Mutating a nanobody against a DUF305 protein

The target is a DUF305 domain-containing protein from Streptosporangiaceae.

Target sequence: MRLTTGAPWAVAFAALLVSGCAAPQVHGPAAAAVQPSAVTQPSAAFNPTDVAWIQLEIPMTESVLALTDLAPERTANPSVLALASQVAAEQQQQLAGLRGLLREAGLPPTNVHEGHDMPGMVTKSDLLIAQRLNAEPFDKLFRKHLKDFLTQSLLVAKGEQTSGANEATKQFAKTLSAARSTTLADLK

Starting nanobody, numbered sequentially rather than by an antibody scheme: QVQLVESGGGSVQAGGSLRLSCAASGSIDSIRYMGWFRQAPGKEREGVAALKTYSGSTYYADSVKGRFTVSLDNAKNTVYLQMNSLKPEDTALYYCAATEGLTELLLDPESYDYWGQGTQVTVSA

Here is the predicted structure of the unmutated complex.
């Protein structure tokens, strides 16, 4: 999703009056410039760890959902198809919860990690590579990316549970960790 | 269960615009894709535009690309289809659809589980 902000332009400020000449003074205050990237302060109930975790976990989760989308066209392996379906369902539901926390924190839906190649992220380049694979080569890459995502997700969720301030966010991280730990164990 | 209710259809002259709305309700948290489909008399139902709910990525049929825009308002659980520069060949019954299923084929009607009742769009020459 692209963040799109529509707004009227800033209105320029006033002309000077010239003594002894025509000098219309017309001024409304300049319309506020629309700032699509304006820094929004989070609710006081959220500390920097809560904010960083929510803002990281959302794009990580979106990236693995993009990976699961590829499976029906890339493989006929029943175990990989079942895994992709299970992961997609779990991650979609967890993503809804994370977005609920983002809204509660008063933060915009902006992906602050757009274009970042971070541990556990399935990047656009990774997806392009996966889209050219089928069957066993796809299955291996799919499992590798899923394992990397789950491993990193658990590490950052532990950080939230340890150092976050918002109780709802810490509880969500705990529940998310339990579910993702189970999925990671099943990959072995 | 997911319920989808379309609105905004009507009659317009060629070159005109319409905005369709589709309000989603029920168990919507697991919906992965939403889209607009159409069926003209004597033709098969075809995909018009769709989006992935989790990323906002959009997809369009070649016949509408550049004229139609699909968008989602997550707060209202409503998907829109802005239709500009309408042509008589856009005349059809327009359906909103949604699915929890995985696919790369977002404009394939067979990929979708939930359907609205449809709203008529008629474009006069």
């Amino acid at each position: 999703m692209r963040l799109t902000t529509g707004a009227p332009w800033a209105v320029a400020f006033a002309a000077l009056l010239v003594s002894g000449c025509a000098a219309p003074q017309v001024h409304g205050p300049a319309a506020a410039a629309v700032q699509p990237s304006a820094v929004t302060q989070p609710s006081a109930a959220f500390n920097p760890t809560d904010v960083a975790w929510i803002q990281l976990e959302i794009p990580m989760t979106e990236s693995v959902l993009a990976l699961t989308d590829l499976a029906p066209e890339r493989t006929a392996n029943p175990s990989v198809l079942a895994l992709a379906s299970q992961v997609a369902a779990e991650q979609q539901q967890q993503l809804a919860g994370l977005r609920g926390l983002l809204r509660e924190a008063g933060l915009p839906p902006t992906n602050v990690h757009e274009g970042h190649d971070m541990p556990g992220m399935v990047t656009k380049s990774d997806l392009l590579i996966a889209q050219r694979l089928n069957a066993e080569p796809f299955d291996k890459l799919f499992r590798k990316h899923l394992k990397d995502f789950l491993t990193q997700s658990l590490l950052v969720a532990k950080g939230e549970q340890t150092s976050g301030a918002n109780e709802a966010t810490k509880q969500f991280a705990k529940t998310l960790s339990a579910a993702r730990s189970t999925t990671l164990a099943d990959l072995k | 269960q997911v319920q989808l209710v379309e609105s905004g259809g009507g009659s317009v002259q060629a070159g005109g615009s319409l905005r369709l709305s589709c309000a989603a309700s029920g168990s919507i948290d697991s919906i992965r894709y939403m889209g607009w489909f159409r069926q003209a008399p004597g033709k098969e139902r075809e995909g018009v535009a769709a989006l992935k709910t989790y990323s906002g990525s959009t997809y369009y049929a070649d016949s509408v690309k550049g004229r139609f825009t699909v968008s989602l308002d997550n707060a209202k659980n409503t998907v829109y289809l802005q239709m500009n520069s309408l042509k008589p060949e856009d005349t059809a019954l327009y359906y909103c659809a949604a699915t929890e299923g995985l696919t790369e084929l977002l404009l394939d009607p067979e990929s979708y589980d939930y359907w609205g009742q449809g709203t008529q769009v008629t474009v006069s020459a």

All structures and binding changes here come from a computational model that scores predicted interfaces, and none is measured.

The first candidate, R32Q+G101K+E104A, is far inferior by the score to the starting design, which remains the running best. In that design, binder R32 in CDR1 forms a salt bridge with target D69 and a hydrogen bond to the backbone of target L65. In CDR3, binder E104 rests against target L70 and E73 and pairs with target R74, while binder G101 has no steady contact. The mutations remove the binder's charge from both salt bridges, but the candidate cannot be placed reliably on the target, and their effects cannot be separated here.

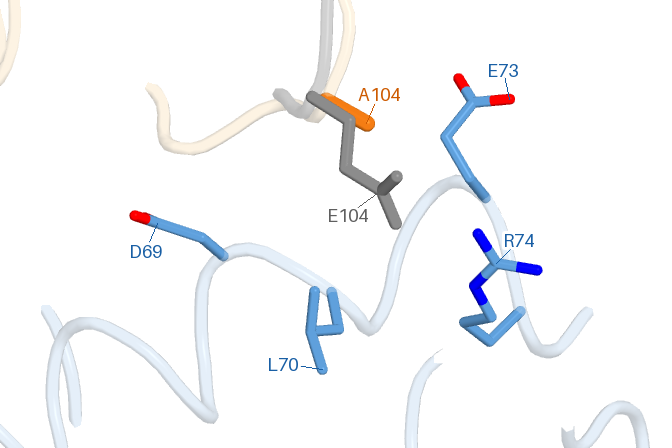
E104A is laid onto the earlier pose, with the old side chain gray, the new one orange, and target D69, L70, E73 and R74 blue. Only one of the repeated predictions is pictured each time, with dashes for its possible hydrogen bonds; the text counts only contacts that most of the models share.

G101P+L102Y+E104K is expected to be a much weaker binder than the running best. Binder L102 originally lies on a small nonpolar patch formed by target P72, A84 and A88. Tyrosine is bulkier and more polar, proline restricts the loop's backbone, and lysine puts a positive charge where the partner of target R74 used to be. Any of these could contribute, and there is no dependable pose to distinguish them.

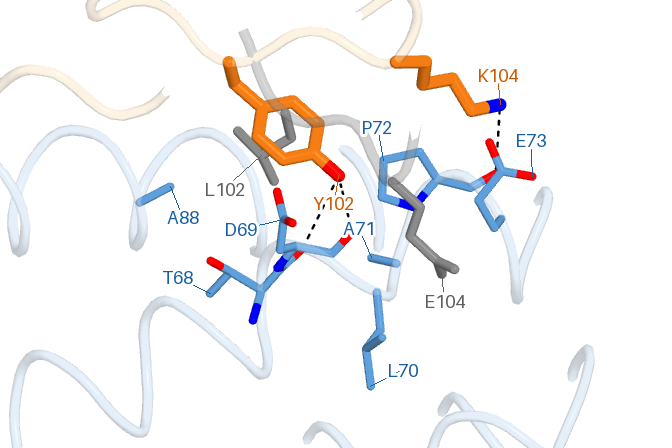
L102Y and E104K are shown with target residues including D69, P72, E73 and A88.

E104L alone is far inferior by the score. Leucine could in principle still lean on target L70, but it cannot pair with target R74. Its contacts are unresolved, though the result suggests that the starting pose depends on the glutamate's charge and that nonpolar bulk is no substitute.

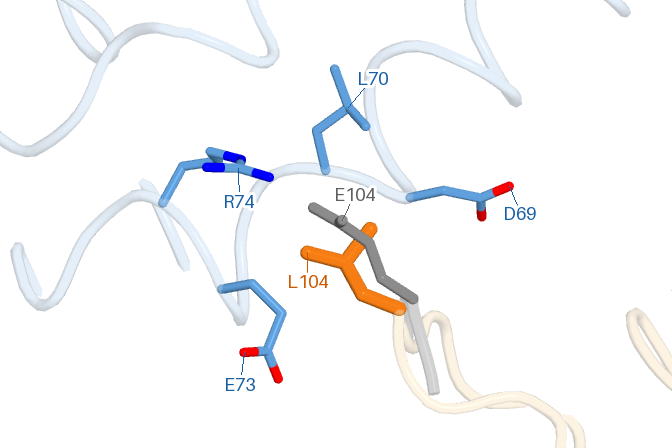
E104L is overlaid on the earlier pose beside target L70, E73 and R74.

With S30M+Y54A+L102F, the prediction is a much weaker binder. In the running best, binder Y54 in CDR2 lies across target L65, A66 and D69, hydrogen bonds to D69, and reaches target R99 with a backbone hydrogen bond. Alanine gives up both ring and hydroxyl, a plausible cost. However, binder S30, which only grazes target Q92, and binder L102 both become larger, and with the placement uncertain, no single mutation can be blamed.

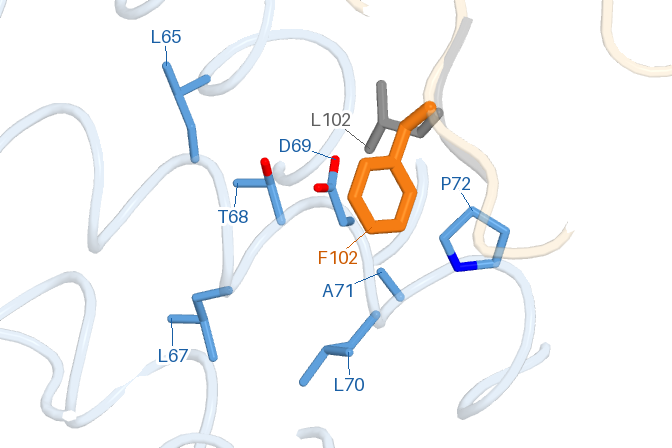
L102F is laid onto the earlier pose near target T68, D69 and P72.

Taken by itself, R32Q is far inferior to the running best by the score. Glutamine can still donate hydrogen bonds, but it is neutral and shorter than arginine. No trustworthy pose emerges, so the explanation is an inference: this position probably needs charge and reach to engage target D69 and the L65 backbone together.

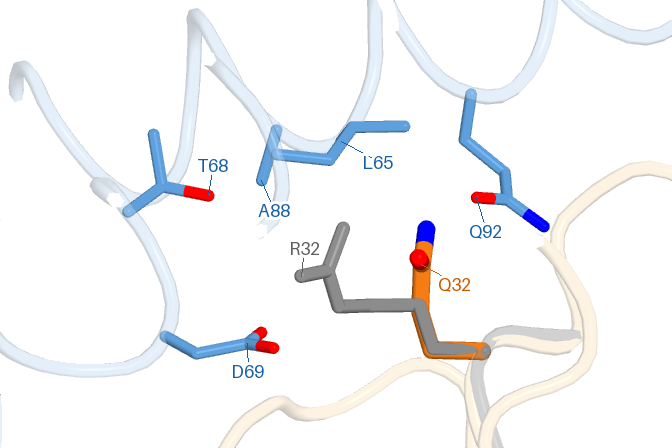
R32Q is overlaid on the earlier pose among target L65, T68, D69 and Q92.

Y33A+G56E+L102V is expected to be a weaker binder. Binder Y33 in CDR1 both covers target D69 and hydrogen bonds to it, whereas alanine has neither the ring nor the hydroxyl for this. Valine has less reach than leucine toward the patch around target P72, and G56E adds an acid at a CDR2 position with no stable contact. The new arrangement is uncertain, and the loss belongs to the combination.

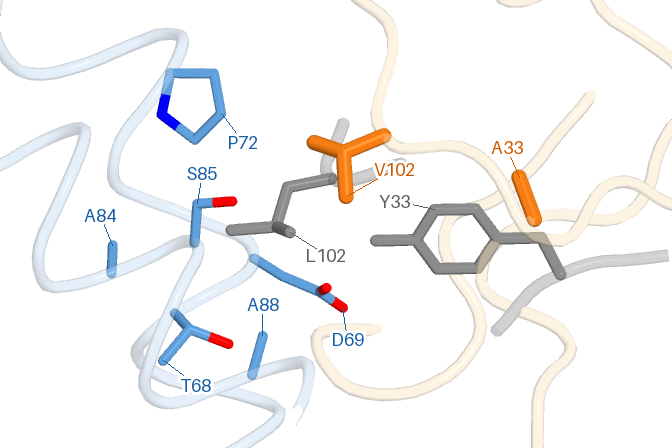
L102V and Y33A appear with target residues including D69, P72, A84 and A88.

By the score, S30N+Y54N+L102R is far inferior. Asparagine at binder position 54 retains hydrogen bonding groups but lacks the broad ring that covers target L65 and A66. Arginine at 102 brings a charge to a position facing proline and alanines. Either mismatch could matter, as could S30N near target Q92, but the model finds no convincing placement.

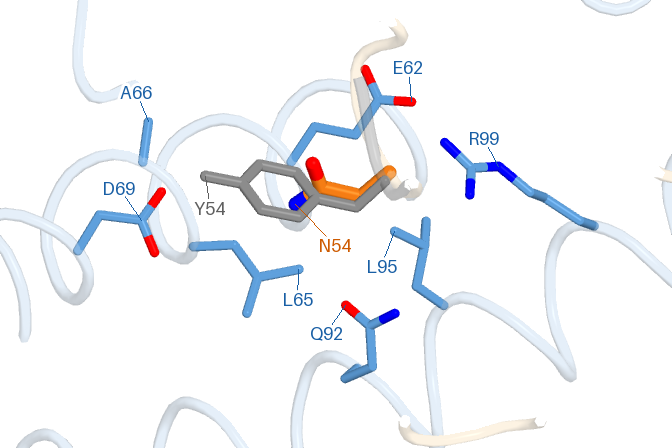
Y54N is laid onto the earlier pose near target L65, A66, D69 and R99.

A much weaker binder is expected from S30H+Y54R+E104D. Aspartate keeps the charge at binder position 104 but is a carbon shorter, which may strain the pairing with target R74. Y54R trades an aromatic ring for a positive charge near target R99, and histidine enlarges a peripheral residue. Without a reliable pose or separate tests, these remain possible causes only.

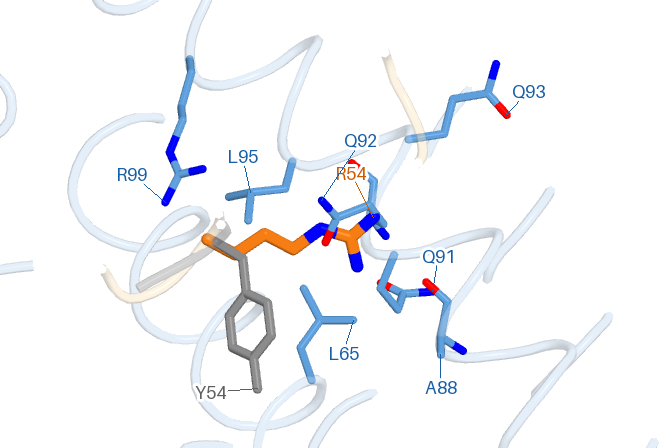
Y54R is overlaid on the earlier pose with target L65, Q92, L95 and R99.

The single mutation E104G is far inferior by the score. Glycine removes the side chain that meets target L70, E73 and R74, and may also loosen CDR3. The resulting complex is poorly defined, but together with E104L, the outcome suggests that the glutamate helps hold this particular pose.

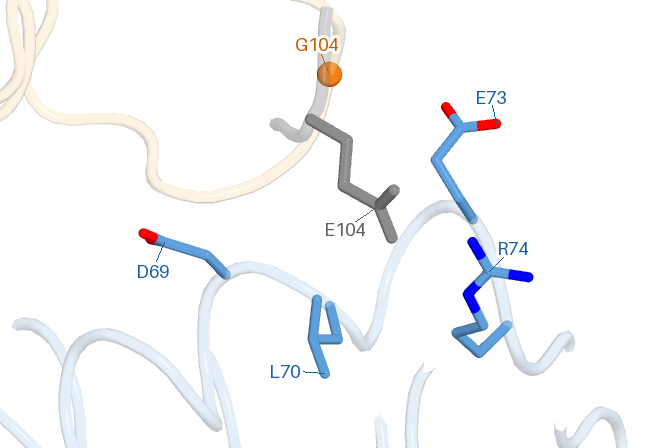
E104G is laid onto the earlier pose next to target L70, E73 and R74.

S55G is expected to give a much weaker binder. Binder S55 in CDR2 only brushes target R99, and the candidate has no dependable pose, so the contacts do not explain a loss this large. One possibility is that glycine's flexibility unsettles the loop carrying binder K52 and Y54, both of which engage target D69.

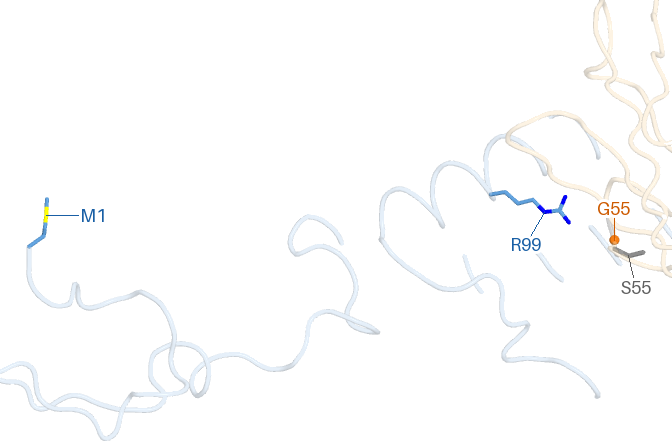
S55G is shown with target M1 and R99.

R32D comes out far inferior by the score. The long, positive partner of target D69 becomes a short acid. Where the candidate would sit is unclear, but repulsion between the two aspartates is plausible. Since neutral glutamine also fares badly here, losing the arginine's interactions may be enough.

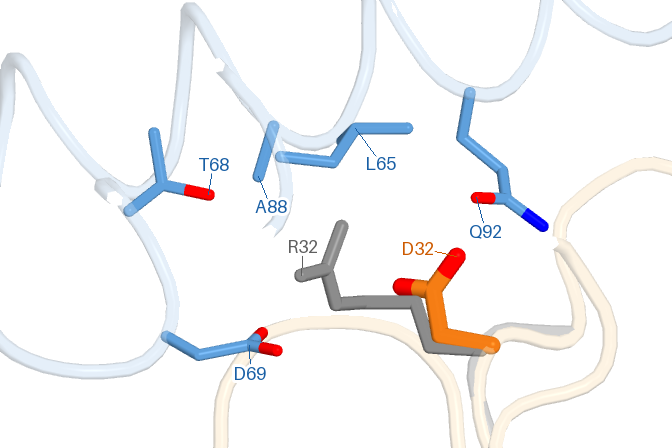
R32D is overlaid on the earlier pose beside target L65, T68 and D69.

S55N is about level with the running best by the score and is not carried forward. Where serine only skims target R99, asparagine rests against target E62, and binder R32 gains a hydrogen bond to target T68. These added contacts bring no clear predicted benefit. Position 55 thus accepts either small polar residue, which fits the idea that glycine's cost arises in the backbone.

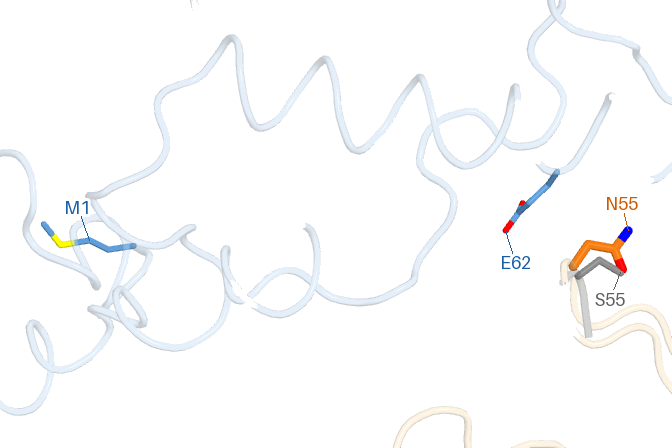
S55N is shown with target M1 and E62.

For R32E, the expectation is a much weaker binder. Glutamate is longer than aspartate, yet it still offers a negative charge to target D69 and has no side-chain donor for the target L65 backbone. The pose is again unresolved. With glutamine, aspartate and glutamate all disfavored, arginine's combination of charge, length and hydrogen bond donors seems important.

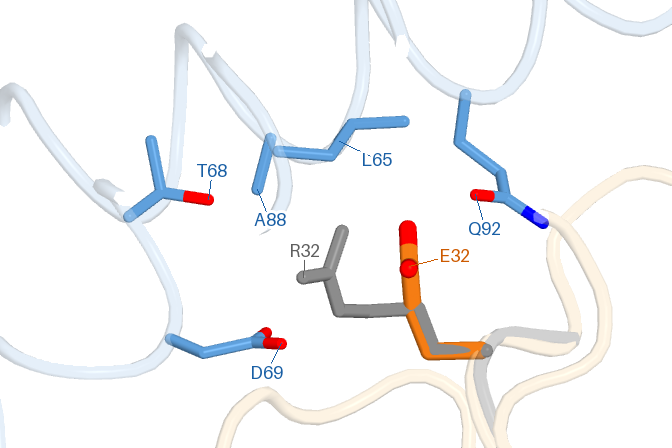
R32E is laid onto the earlier pose near target L65, T68 and D69.

T53L is far superior by the score and becomes the running best. Binder T53 in CDR2 has only glancing contact with target Q92 and R99, and the leucine has no steady target contact at all. Instead, the pose shifts. Binder D29 in CDR1 now lies against target A96 and R99, and its backbone hydrogen bonds to R99. Meanwhile, binder I31 loses its backbone hydrogen bond to target Q92, and target D69 loses its salt bridge with binder K52 and its hydrogen bond with binder Y54. Leucine may alter how the loops pack and so favor a different seating, although its own contacts do not explain the gain.

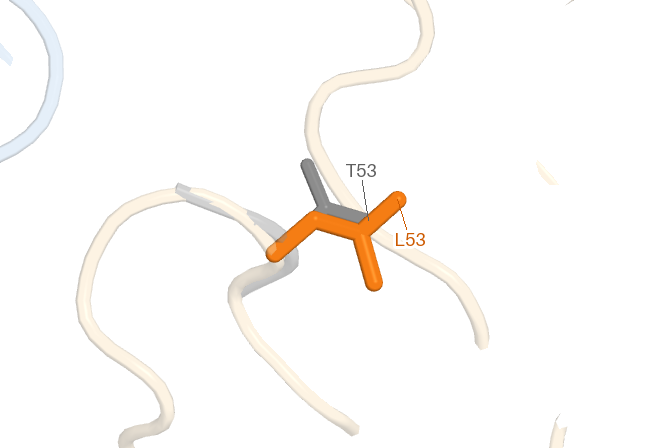
T53L is shown with the old binder laid onto the new pose and no target residue close enough to draw.

Added to the T53L design, G101K+E104A+D108K is expected to make a stronger binder and becomes the running best. In the shifted pose, binder E104 lies against target P72 and no longer pairs with R74, so alanine has no salt bridge to lose. It keeps the contact with target P72 and also meets E73. Binder positions 101 and 108 lack steady contacts before and after. Binder S30 loses a hydrogen bond to the backbone of target Q92, and binder R32 also loses one to Q92.

All three mutations make CDR3 more positive, which may suit the acidic target D69 and E73, but none can be credited individually. G101K and E104A also appear in the first candidate, where they accompany the damaging R32Q and lack T53L.

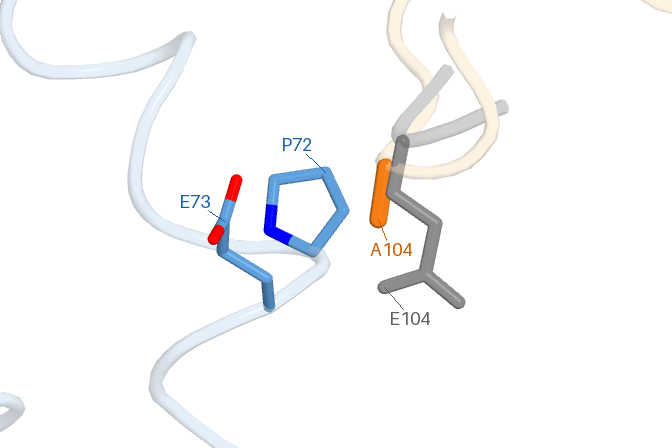
E104A is shown with target P72 and E73.

The best design overall carries T53L+G101K+E104A+D108K. It is far superior to the start by the score, and its interface is predicted with moderate confidence.

Final sequence: QVQLVESGGGSVQAGGSLRLSCAASGSIDSIRYMGWFRQAPGKEREGVAALKLYSGSTYYADSVKGRFTVSLDNAKNTVYLQMNSLKPEDTALYYCAATEKLTALLLKPESYDYWGQGTQVTVSA

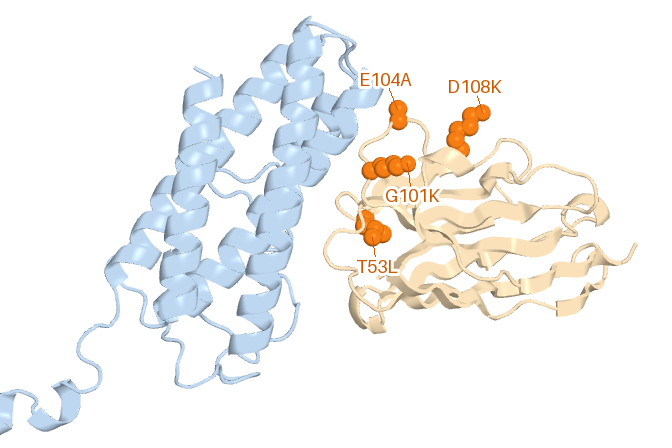
The whole final complex shows the target in pale blue and the binder in pale orange, with side chains that differ from the start as orange spheres.

The predictions favor a binder that surrounds target D69 with positive charge and hydrogen bond donors. Arginine at binder position 32 has the clearest support, pairing with target D69 while bonding to T68 and the L65 backbone. Binder Y33 hydrogen bonds to target D69, and binder K52 bonds to its backbone and pairs with target E73. Around this center, binder Y54 spreads its ring over target E62, L65, A66 and L95, and binder L102 meets target D69, P72 and A84. Keeping both tyrosines and this leucine looks prudent, though their replacements are tested only in combinations. Binder D29 extends the interface to target A96, R99 and R103, and the backbones of binder S30 and E100 hold target Q92.

The predictions also favor leucine at binder position 53 and, with it in place, a more positive CDR3 with alanine at 104. They disfavor glutamine or an acid at 32, glycine at 55, and replacing binder E104 while the pose still pairs it with target R74.